An antibody Fv against a helix-turn-helix protein from Actinomycetes

The surface our binder covers is made of helices, a short stretch of strand and the loops beside them. It offers exposed glutamates on one helix, a valine, a glutamine and a tyrosine on another, and a loop arginine next to the strand. It belongs to a helix-turn-helix domain-containing protein from Actinomycetes, and our sequence may be just one domain of that protein. All the structures and binding effects here are computed, not measured, and they could be mistaken.

The target sequence: MNSERLSGLGLEPVLTTSELAEYLGVHVQAIYDLRTDGRGPAGMRVGREIRYRVSDVIRWLDGIHESQAVPAFGGEA

The starting Fv: VH: QVQLQQPGAEVVKPGASVRLSCKASGYTFARHKMNWVKQRPGQGLEWIGNIFTRFNRINHNEKFKSKATLTADTSSSTAYMQLSSLTSDDSAVYYCAREDTDYSDLDYWGQGTTLTVSS VL: DVQMTQSPASLSVSVGETVTITCRASENISIMLAWYQQKQGKSPQLLVYAASNLEAGVPSRFSGSGSGTQYSLKINSLQSEDFGSYYCQHTYNDPYTFGSGTKLEIK

A model of the two together, with the target as the first chain:
Amino acid sequence: MNSERLSGLGLEPVLTTSELAEYLGVHVQAIYDLRTDGRGPAGMRVGREIRYRVSDVIRWLDGIHESQAVPAFGGEA
Amino acid sequence: QVQLQQPGAEVVKPGASVRLSCKASGYTFARHKMNWVKQRPGQGLEWIGNIFTRFNRINHNEKFKSKATLTADTSSSTAYMQLSSLTSDDSAVYYCAREDTDYSDLDYWGQGTTLTVSS
Amino acid sequence: DVQMTQSPASLSVSVGETVTITCRASENISIMLAWYQQKQGKSPQLLVYAASNLEAGVPSRFSGSGSGTQYSLKINSLQSEDFGSYYCQHTYNDPYTFGSGTKLEIK
């Protein structure tokens, strides 16, 4: 069953570690390192396999983007 | 019941090309990279490269980049490797092997195709 | 490219002995290492993934260990079906290089 058929059943798509790595342009080892450090997206174990819900990846991406800081004295201070 | 089916043997002439096949079943073909591995008689294993059909991404061992062309047909769940400009050094067993999605180990292997390049 | 140095190249041992095979990587491969068994005339089969995890169905007399650049496969109480060739492979980055192999023969 492909991802298009899963969407037709109303189920959220999931990524494998290799799919997530490919999406981010890194090797799978980088995903593993992030998980080991507790800095990666939430994962789900299904047997020995790890899967990532797209919503958890999006939430993780939102949490890791660099904040834009406005200097406290930026032109008005 | 993951299975990778390869033809048992191929005999070809020097200078020709050959396309080796690996038909996969028992899993979602596009979600796993497919690897190719060479083993000359009495020798060790050499990684040729892999293909990730979901992203149409191919990686080669540089040693094989001009020798081997990796393709796949998702609709038939079949991976292909074309070997060009064959010489006696290309006589070997060629395995396809499925790559695990988490640690990239090769968890299922085909039976191998024995390629003989005879002059 | 990461080079894998596997030793010994061959061993002649008796059933019941304990065997250790080692692989050294030319750089840190962060446990991205697998061990395979290949019996004569057969395809390789996965024994250990991620340095220390046994693949399902592999007997507990096999164990993998190591980190960084040094890795080992240990076979306790060797059985007659364990004879064959053993290969390590790193999967840290491209190319996924194999060790040169260890041929395990009955004494």

Numbering runs sequentially along each chain, not by an antibody scheme. Binder residues carry HC for heavy chain or LC for light chain, and residues without a label are the target's.

At the start, HC Arg31 and HC Arg54 form salt bridges with Glu19, and HC Arg57 with Glu22, while HC Phe52 and HC Phe55 lie against the same helix. The third heavy-chain loop reaches Thr16, Thr17, Ser18, Ile50 and Tyr32. Arg48 meets HC Asp100, HC Asp105 and LC Glu55, and the light chain also covers Gln29. We compare each step with the reference, meaning the best design so far.

We begin with HC Y103W and HC S104E, and the pair comes out ahead in the prediction. The tryptophan rests on Tyr32 as the tyrosine did, and the longer glutamate lies against Val28, which the serine only grazed. Nearby, HC Asp102 gains hydrogen bonds involving the backbone, to Thr17 and Tyr32, and a salt bridge with Arg51, although LC Ile31 loses touch with Tyr32. The loop may be better seated, but we cannot say which mutation is responsible. Both go into the reference.

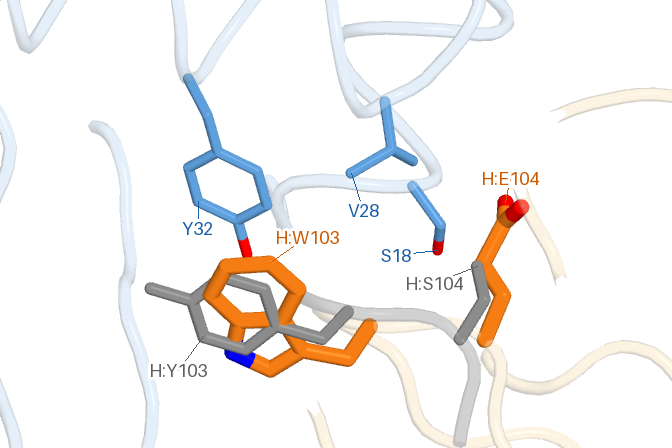
HC Y103W and HC S104E near Ser18, Val28 and Tyr32, with old side chains in gray, new ones in orange and target residues in blue. Each close-up shows one of several predicted models, with close polar atoms joined by dashes; the text follows the consensus of the predictions, so the two can differ.

Next come HC R54Y, LC Y49M and LC Y92F, which together rank lower. The variant cannot be placed reliably on the target, so we have only the old contacts to reason from. HC Arg54 paired with Glu19, LC Tyr49 lay against Arg48, and LC Tyr92 against Gln29. Losing the salt bridge is a plausible cost, though either light-chain mutation could contribute. The reference stands.

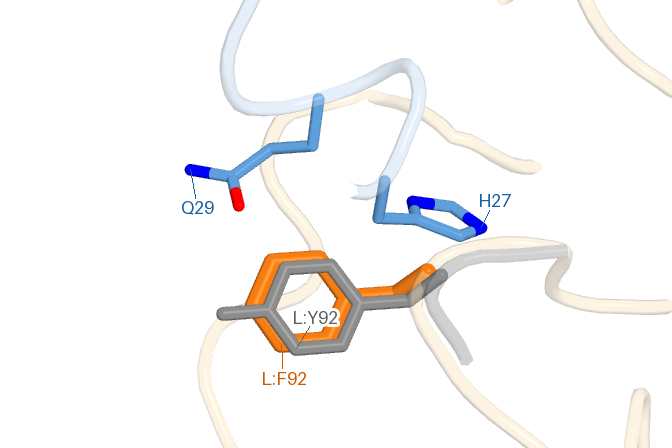
LC Y92F beside His27 and Gln29.

HC D102L with LC L54Q is predicted to impair binding severely, and no dependable complex emerges. LC Leu54 had no lasting contact with the target, whereas HC Asp102 was tied to Thr17, Tyr32, Ile50 and Arg51. Leucine is roughly the size of aspartate, but its side chain can make neither hydrogen bonds nor a salt bridge, so it is the likelier cause.

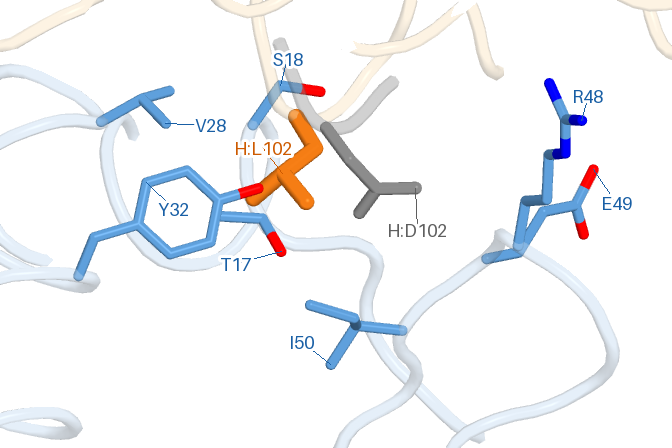
HC D102L, overlaid on the earlier design's pose, among Thr17, Arg48 and Ile50.

The combination of HC A30I, HC R54L and HC E104G comes out behind. HC position 30 stays clear of the target with either side chain. The leucine still leans on Glu19 but cannot form the arginine's salt bridge, and the glycine gives up Val28 while probably making the loop more flexible. LC Met32 picks up a contact with Tyr32, which apparently does not make up for these losses.

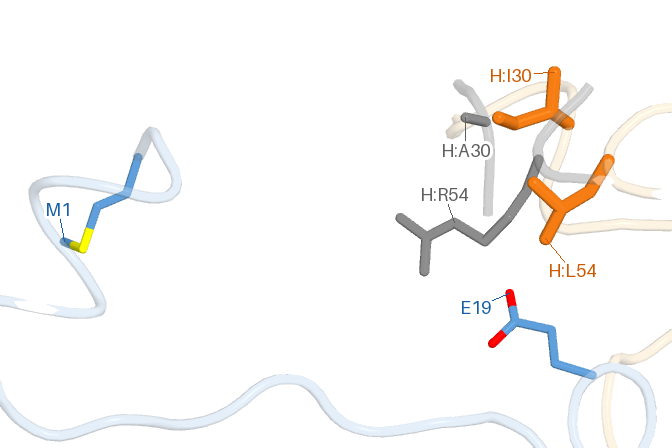
HC R54L and HC A30I, shown with Met1 and Glu19.

With HC R54K, HC F55W and LC Y49F, the design ranks lower, even though all are conservative mutations. The lysine keeps the salt bridge to Glu19 without the arginine's close side-by-side contact. The tryptophan covers Glu19 and Glu22 but misses Tyr23, which the phenylalanine reached in this reference. LC Phe49 still lies against Arg48. Small losses of fit may be adding up, so keeping charge and aromatic character is no guarantee.

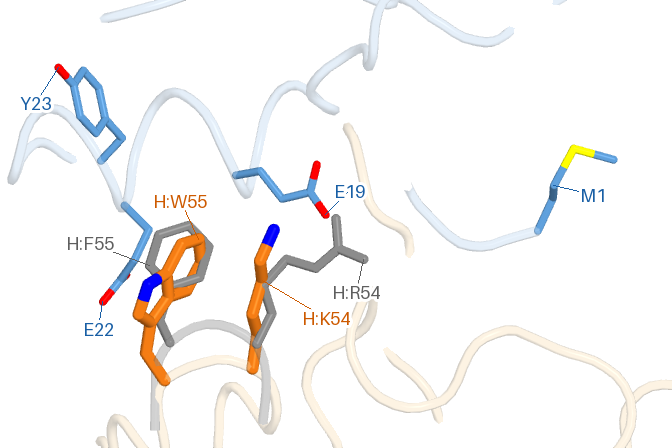
HC F55W and HC R54K next to Glu19, Glu22 and Tyr23.

Now take HC R31E and HC R57F, a pair predicted to be highly damaging. The binder's position becomes uncertain. HC Arg31 had a hydrogen bond to the backbone of Val14 and a salt bridge with Glu19, and HC Arg57 had a salt bridge with Glu22. A glutamate at HC position 31 might have relieved the like-charge encounter with Arg51, but it would also face Glu19, and phenylalanine offers Glu22 no countercharge. This acidic helix seems to need positive partners.

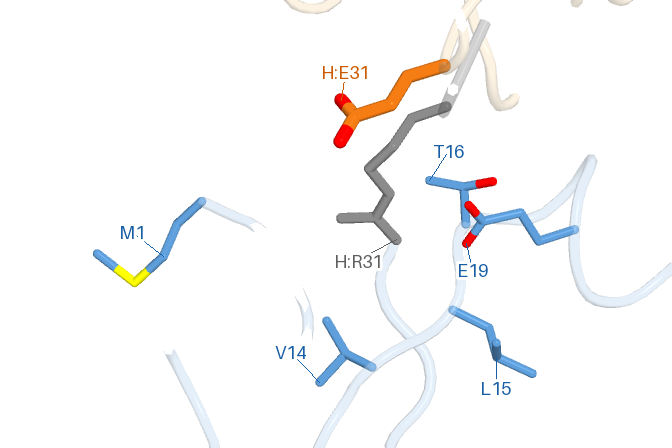
HC R31E with Val14, Thr16 and Glu19.

HC R31P together with LC Y49F falls behind in the prediction. The proline only brushes Glu19, and both the salt bridge and the hydrogen bond to Val14 disappear. LC Phe49 again keeps its contact with Arg48. The lost arginine is the more visible explanation, but since LC Y49F is never tested alone, its missing hydroxyl may matter too.

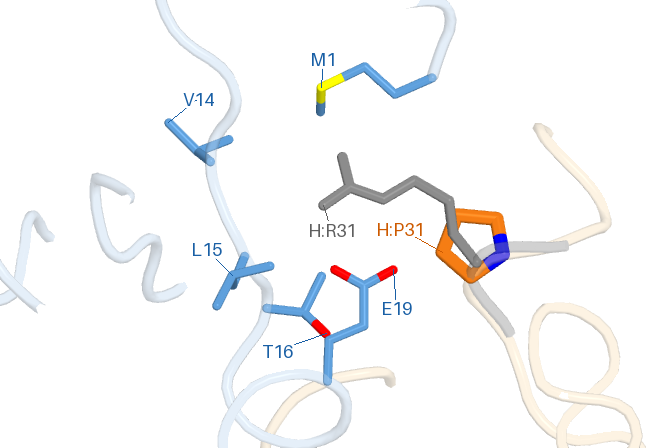
HC R31P with Val14, Thr16 and Glu19.

The following step brings HC K33W, HC E104S and LC Y92L, and it ranks far lower, without a trustworthy pose. HC Lys33 was only at the fringe of Glu22, HC Glu104 lay against Val28, and LC Tyr92 against Gln29. A bulky tryptophan might crowd the interface, and leucine lacks the tyrosine's flat face, but the contacts do not single out a cause. We keep the reference.

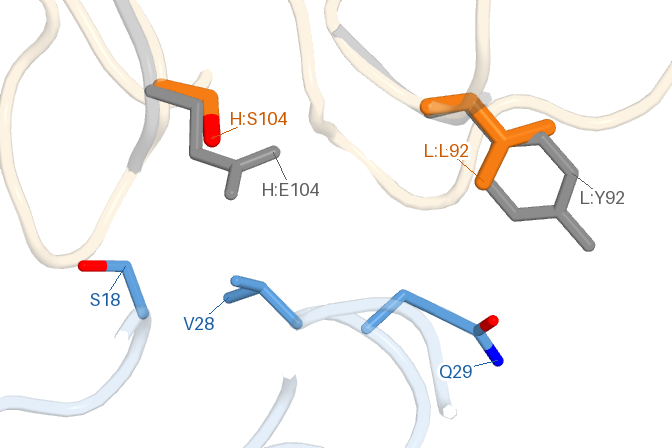
LC Y92L and HC E104S, overlaid on the earlier design's pose, near Ser18, Val28 and Gln29.

HC W103Y with LC M32F is predicted to improve binding. HC position 103 returns to tyrosine and stays against the target's Tyr32. Where the methionine touched Val28 and Gln29, the phenylalanine reaches both and Tyr32 as well, so a rigid aromatic ring seems to suit this partly hydrophobic helix face. The gain comes even though HC Asp102 loses its Arg51 salt bridge and part of its hold on Thr17. Evidently the tryptophan is dispensable in this setting, and both mutations carry forward.

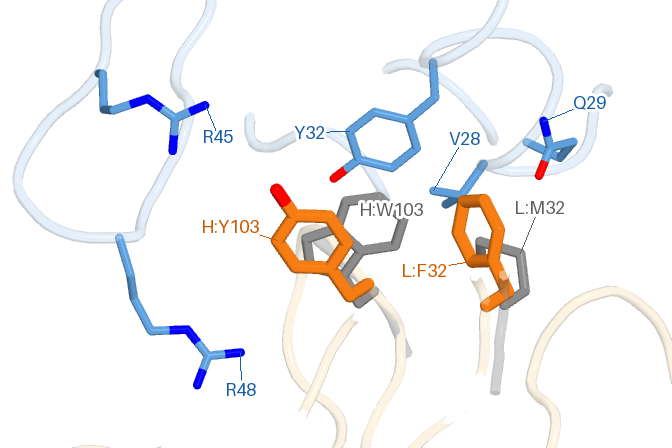
LC M32F and HC W103Y with Val28, Gln29 and Tyr32.

For LC F32V and LC Y49E, the prediction is a large impairment, with no convincing placement of the binder. Valine is probably too short to span Val28, Gln29 and Tyr32 as the ring did. A glutamate near Arg48 sounds attractive, but it removes the aromatic surface that arginine lay against and adds charge where several acidic side chains already gather. Either mutation could be responsible.

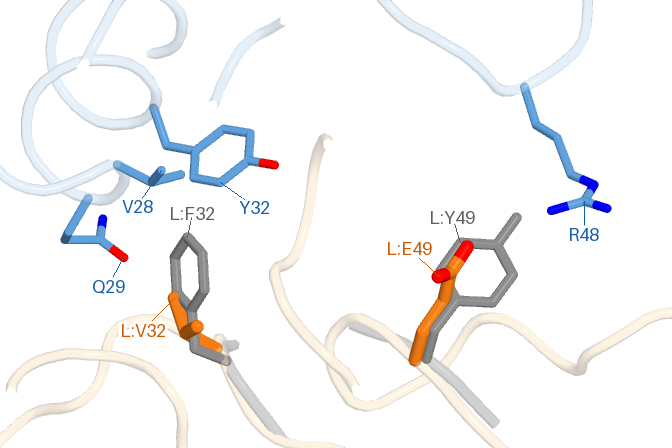
LC F32V and LC Y49E with Val28, Gln29, Tyr32 and Arg48.

HC R57E and LC F32N come out far behind, and the complex is again poorly defined. The first replaces the positive partner of Glu22 with a like charge. The second puts a small polar amide where the ring covered Val28, Gln29 and Tyr32. Both look unfavorable chemically, and we cannot divide the cost between them.

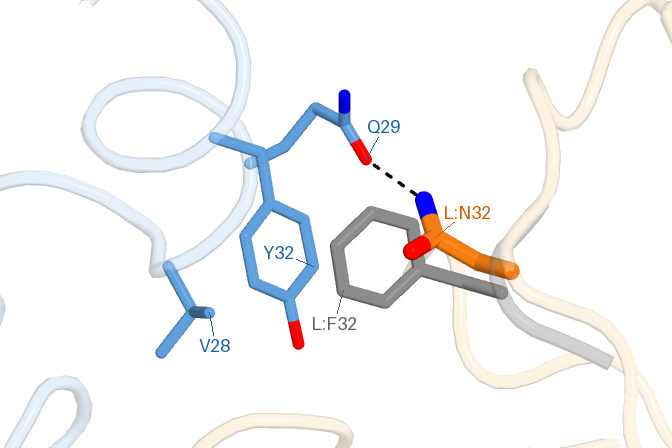
LC F32N facing Val28, Gln29 and Tyr32.

We then have HC F55N, HC D102Y and HC Y103F, predicted to be very damaging as a set. There is no reliable pose to inspect. The asparagine removes a ring from Glu19 and Glu22, and the phenylalanine drops the hydroxyl from the residue beside Tyr32. The tyrosine at HC position 102 may be too large for the spot where aspartate made hydrogen bonds to Thr17 and the backbone of Ile50.

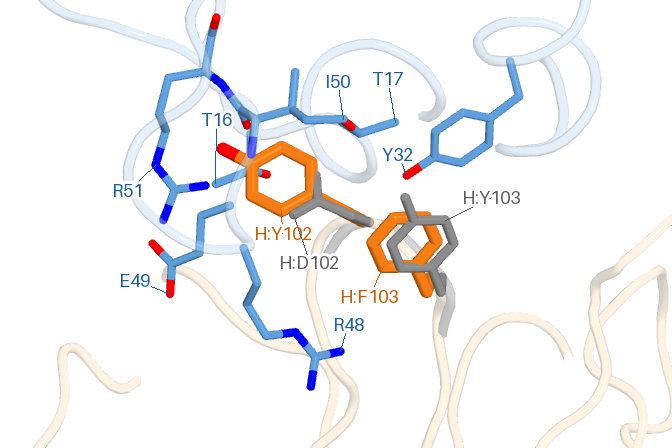
HC D102Y and HC Y103F, overlaid on the earlier design's pose, near Thr17, Tyr32 and Ile50.

With HC H32Y, HC D100G and HC D105E, the design ranks higher. The histidine had no stable contact, while the longer tyrosine reaches Glu49 with a hydrogen bond. The glycine gives up a salt bridge to Arg48 and merely skims Ser18, but HC Glu105 keeps its predecessor's bridge, and HC Asp107 now pairs with Arg48 too. So Arg48 appears able to change acidic partners. The benefit belongs to the whole set, which becomes the reference.

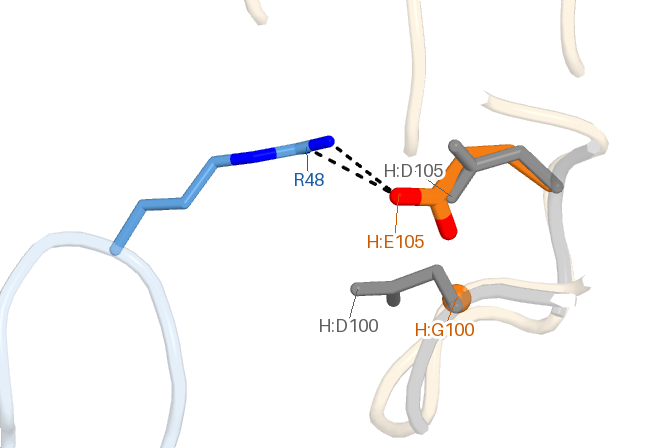
HC D105E and HC D100G around Arg48.

HC T53A, HC E104A and LC N93K are predicted to be advantageous. HC position 53 stays off the target, the alanine at HC position 104 only grazes the Val28 that glutamate lay against, and the lysine just reaches His27, where asparagine had no lasting contact. These direct contacts explain little. Elsewhere, however, LC Tyr96 settles against His27 with a hydrogen bond and LC Tyr92 makes a backbone hydrogen bond to it, while HC Thr101 loses its backbone bond to Ser18. A small shift toward His27 may account for the gain, and the mutations are kept.

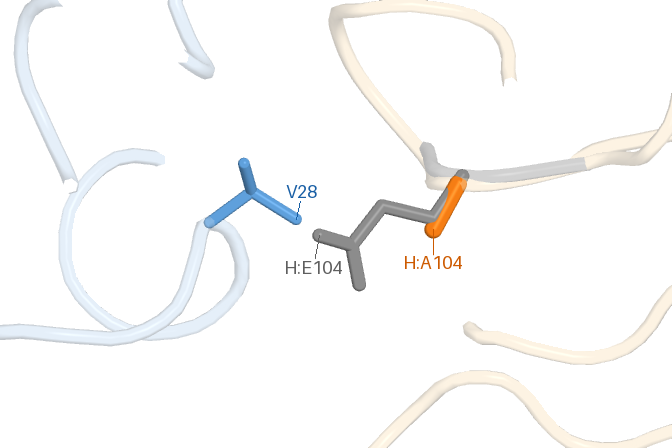
HC E104A beside Val28.

HC R31T with HC D102W ranks far lower, leaving the binder without a credible position. Threonine is short and uncharged, so it is unlikely to replace the arginine's links to Val14 and Glu19. Tryptophan puts a large ring where aspartate bonded to Thr17 and Ile50. As with leucine and tyrosine there, we suspect the loss of a small polar anchor, though that position is never mutated alone.

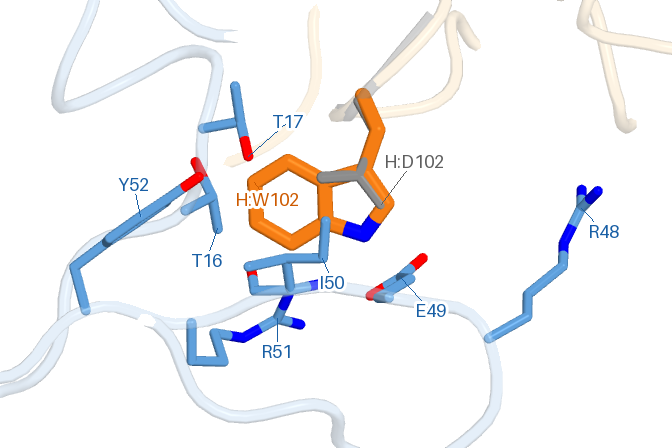
HC D102W, overlaid on the earlier design's pose, near Thr17, Ile50 and Arg51.

The best design overall is therefore the reference left by the HC T53A, HC E104A and LC N93K step: VH: QVQLQQPGAEVVKPGASVRLSCKASGYTFARYKMNWVKQRPGQGLEWIGNIFARFNRINHNEKFKSKATLTADTSSSTAYMQLSSLTSDDSAVYYCAREGTDYAELDYWGQGTTLTVSS VL: DVQMTQSPASLSVSVGETVTITCRASENISIFLAWYQQKQGKSPQLLVYAASNLEAGVPSRFSGSGSGTQYSLKINSLQSEDFGSYYCQHTYKDPYTFGSGTKLEIK

Relative to the start, it carries HC H32Y, T53A, D100G, S104A and D105E, and LC M32F and N93K. It comes out far ahead in the prediction, with a confidently modelled interface. In this final model the backbone bond from HC Thr101 to Ser18 is present again, and LC Tyr49 also makes a hydrogen bond to Arg48.

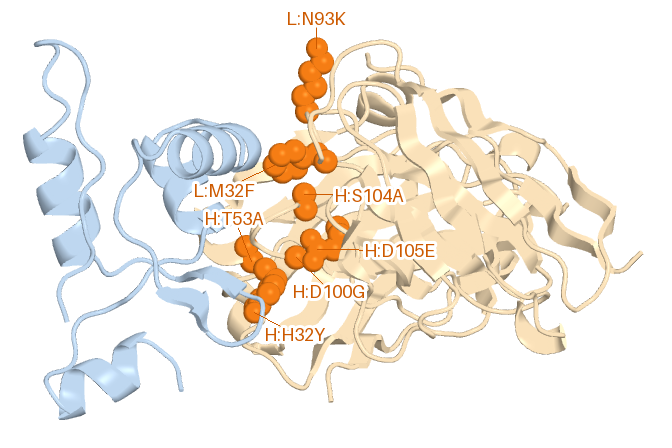
The whole final complex, with the target in pale blue, the binder in pale orange and side chains that differ from the start as orange spheres.

So what does this target want, bearing in mind that the mutations always come in groups? Against Glu19 and Glu22, the predictions favor arginines at HC positions 31, 54 and 57, with phenylalanines at HC 52 and 55. They favor a small hydrogen-bonding aspartate at HC 102 for Thr17 and Ile50, and a tyrosine at HC 32 for Glu49. Arg48 is well served by acids at HC 105, HC 107 and LC 55, alongside the ring of LC Tyr49. The stretch from His27 to Tyr32 suits aromatic residues, namely LC Phe32, LC Tyr92, LC Tyr96 and HC Tyr103, while HC 104 can be as small as alanine. The predictions argue against neutralizing or reversing the charges that face the acidic helix, putting hydrophobic or bulky groups at HC 102, and trading the interface rings for smaller side chains.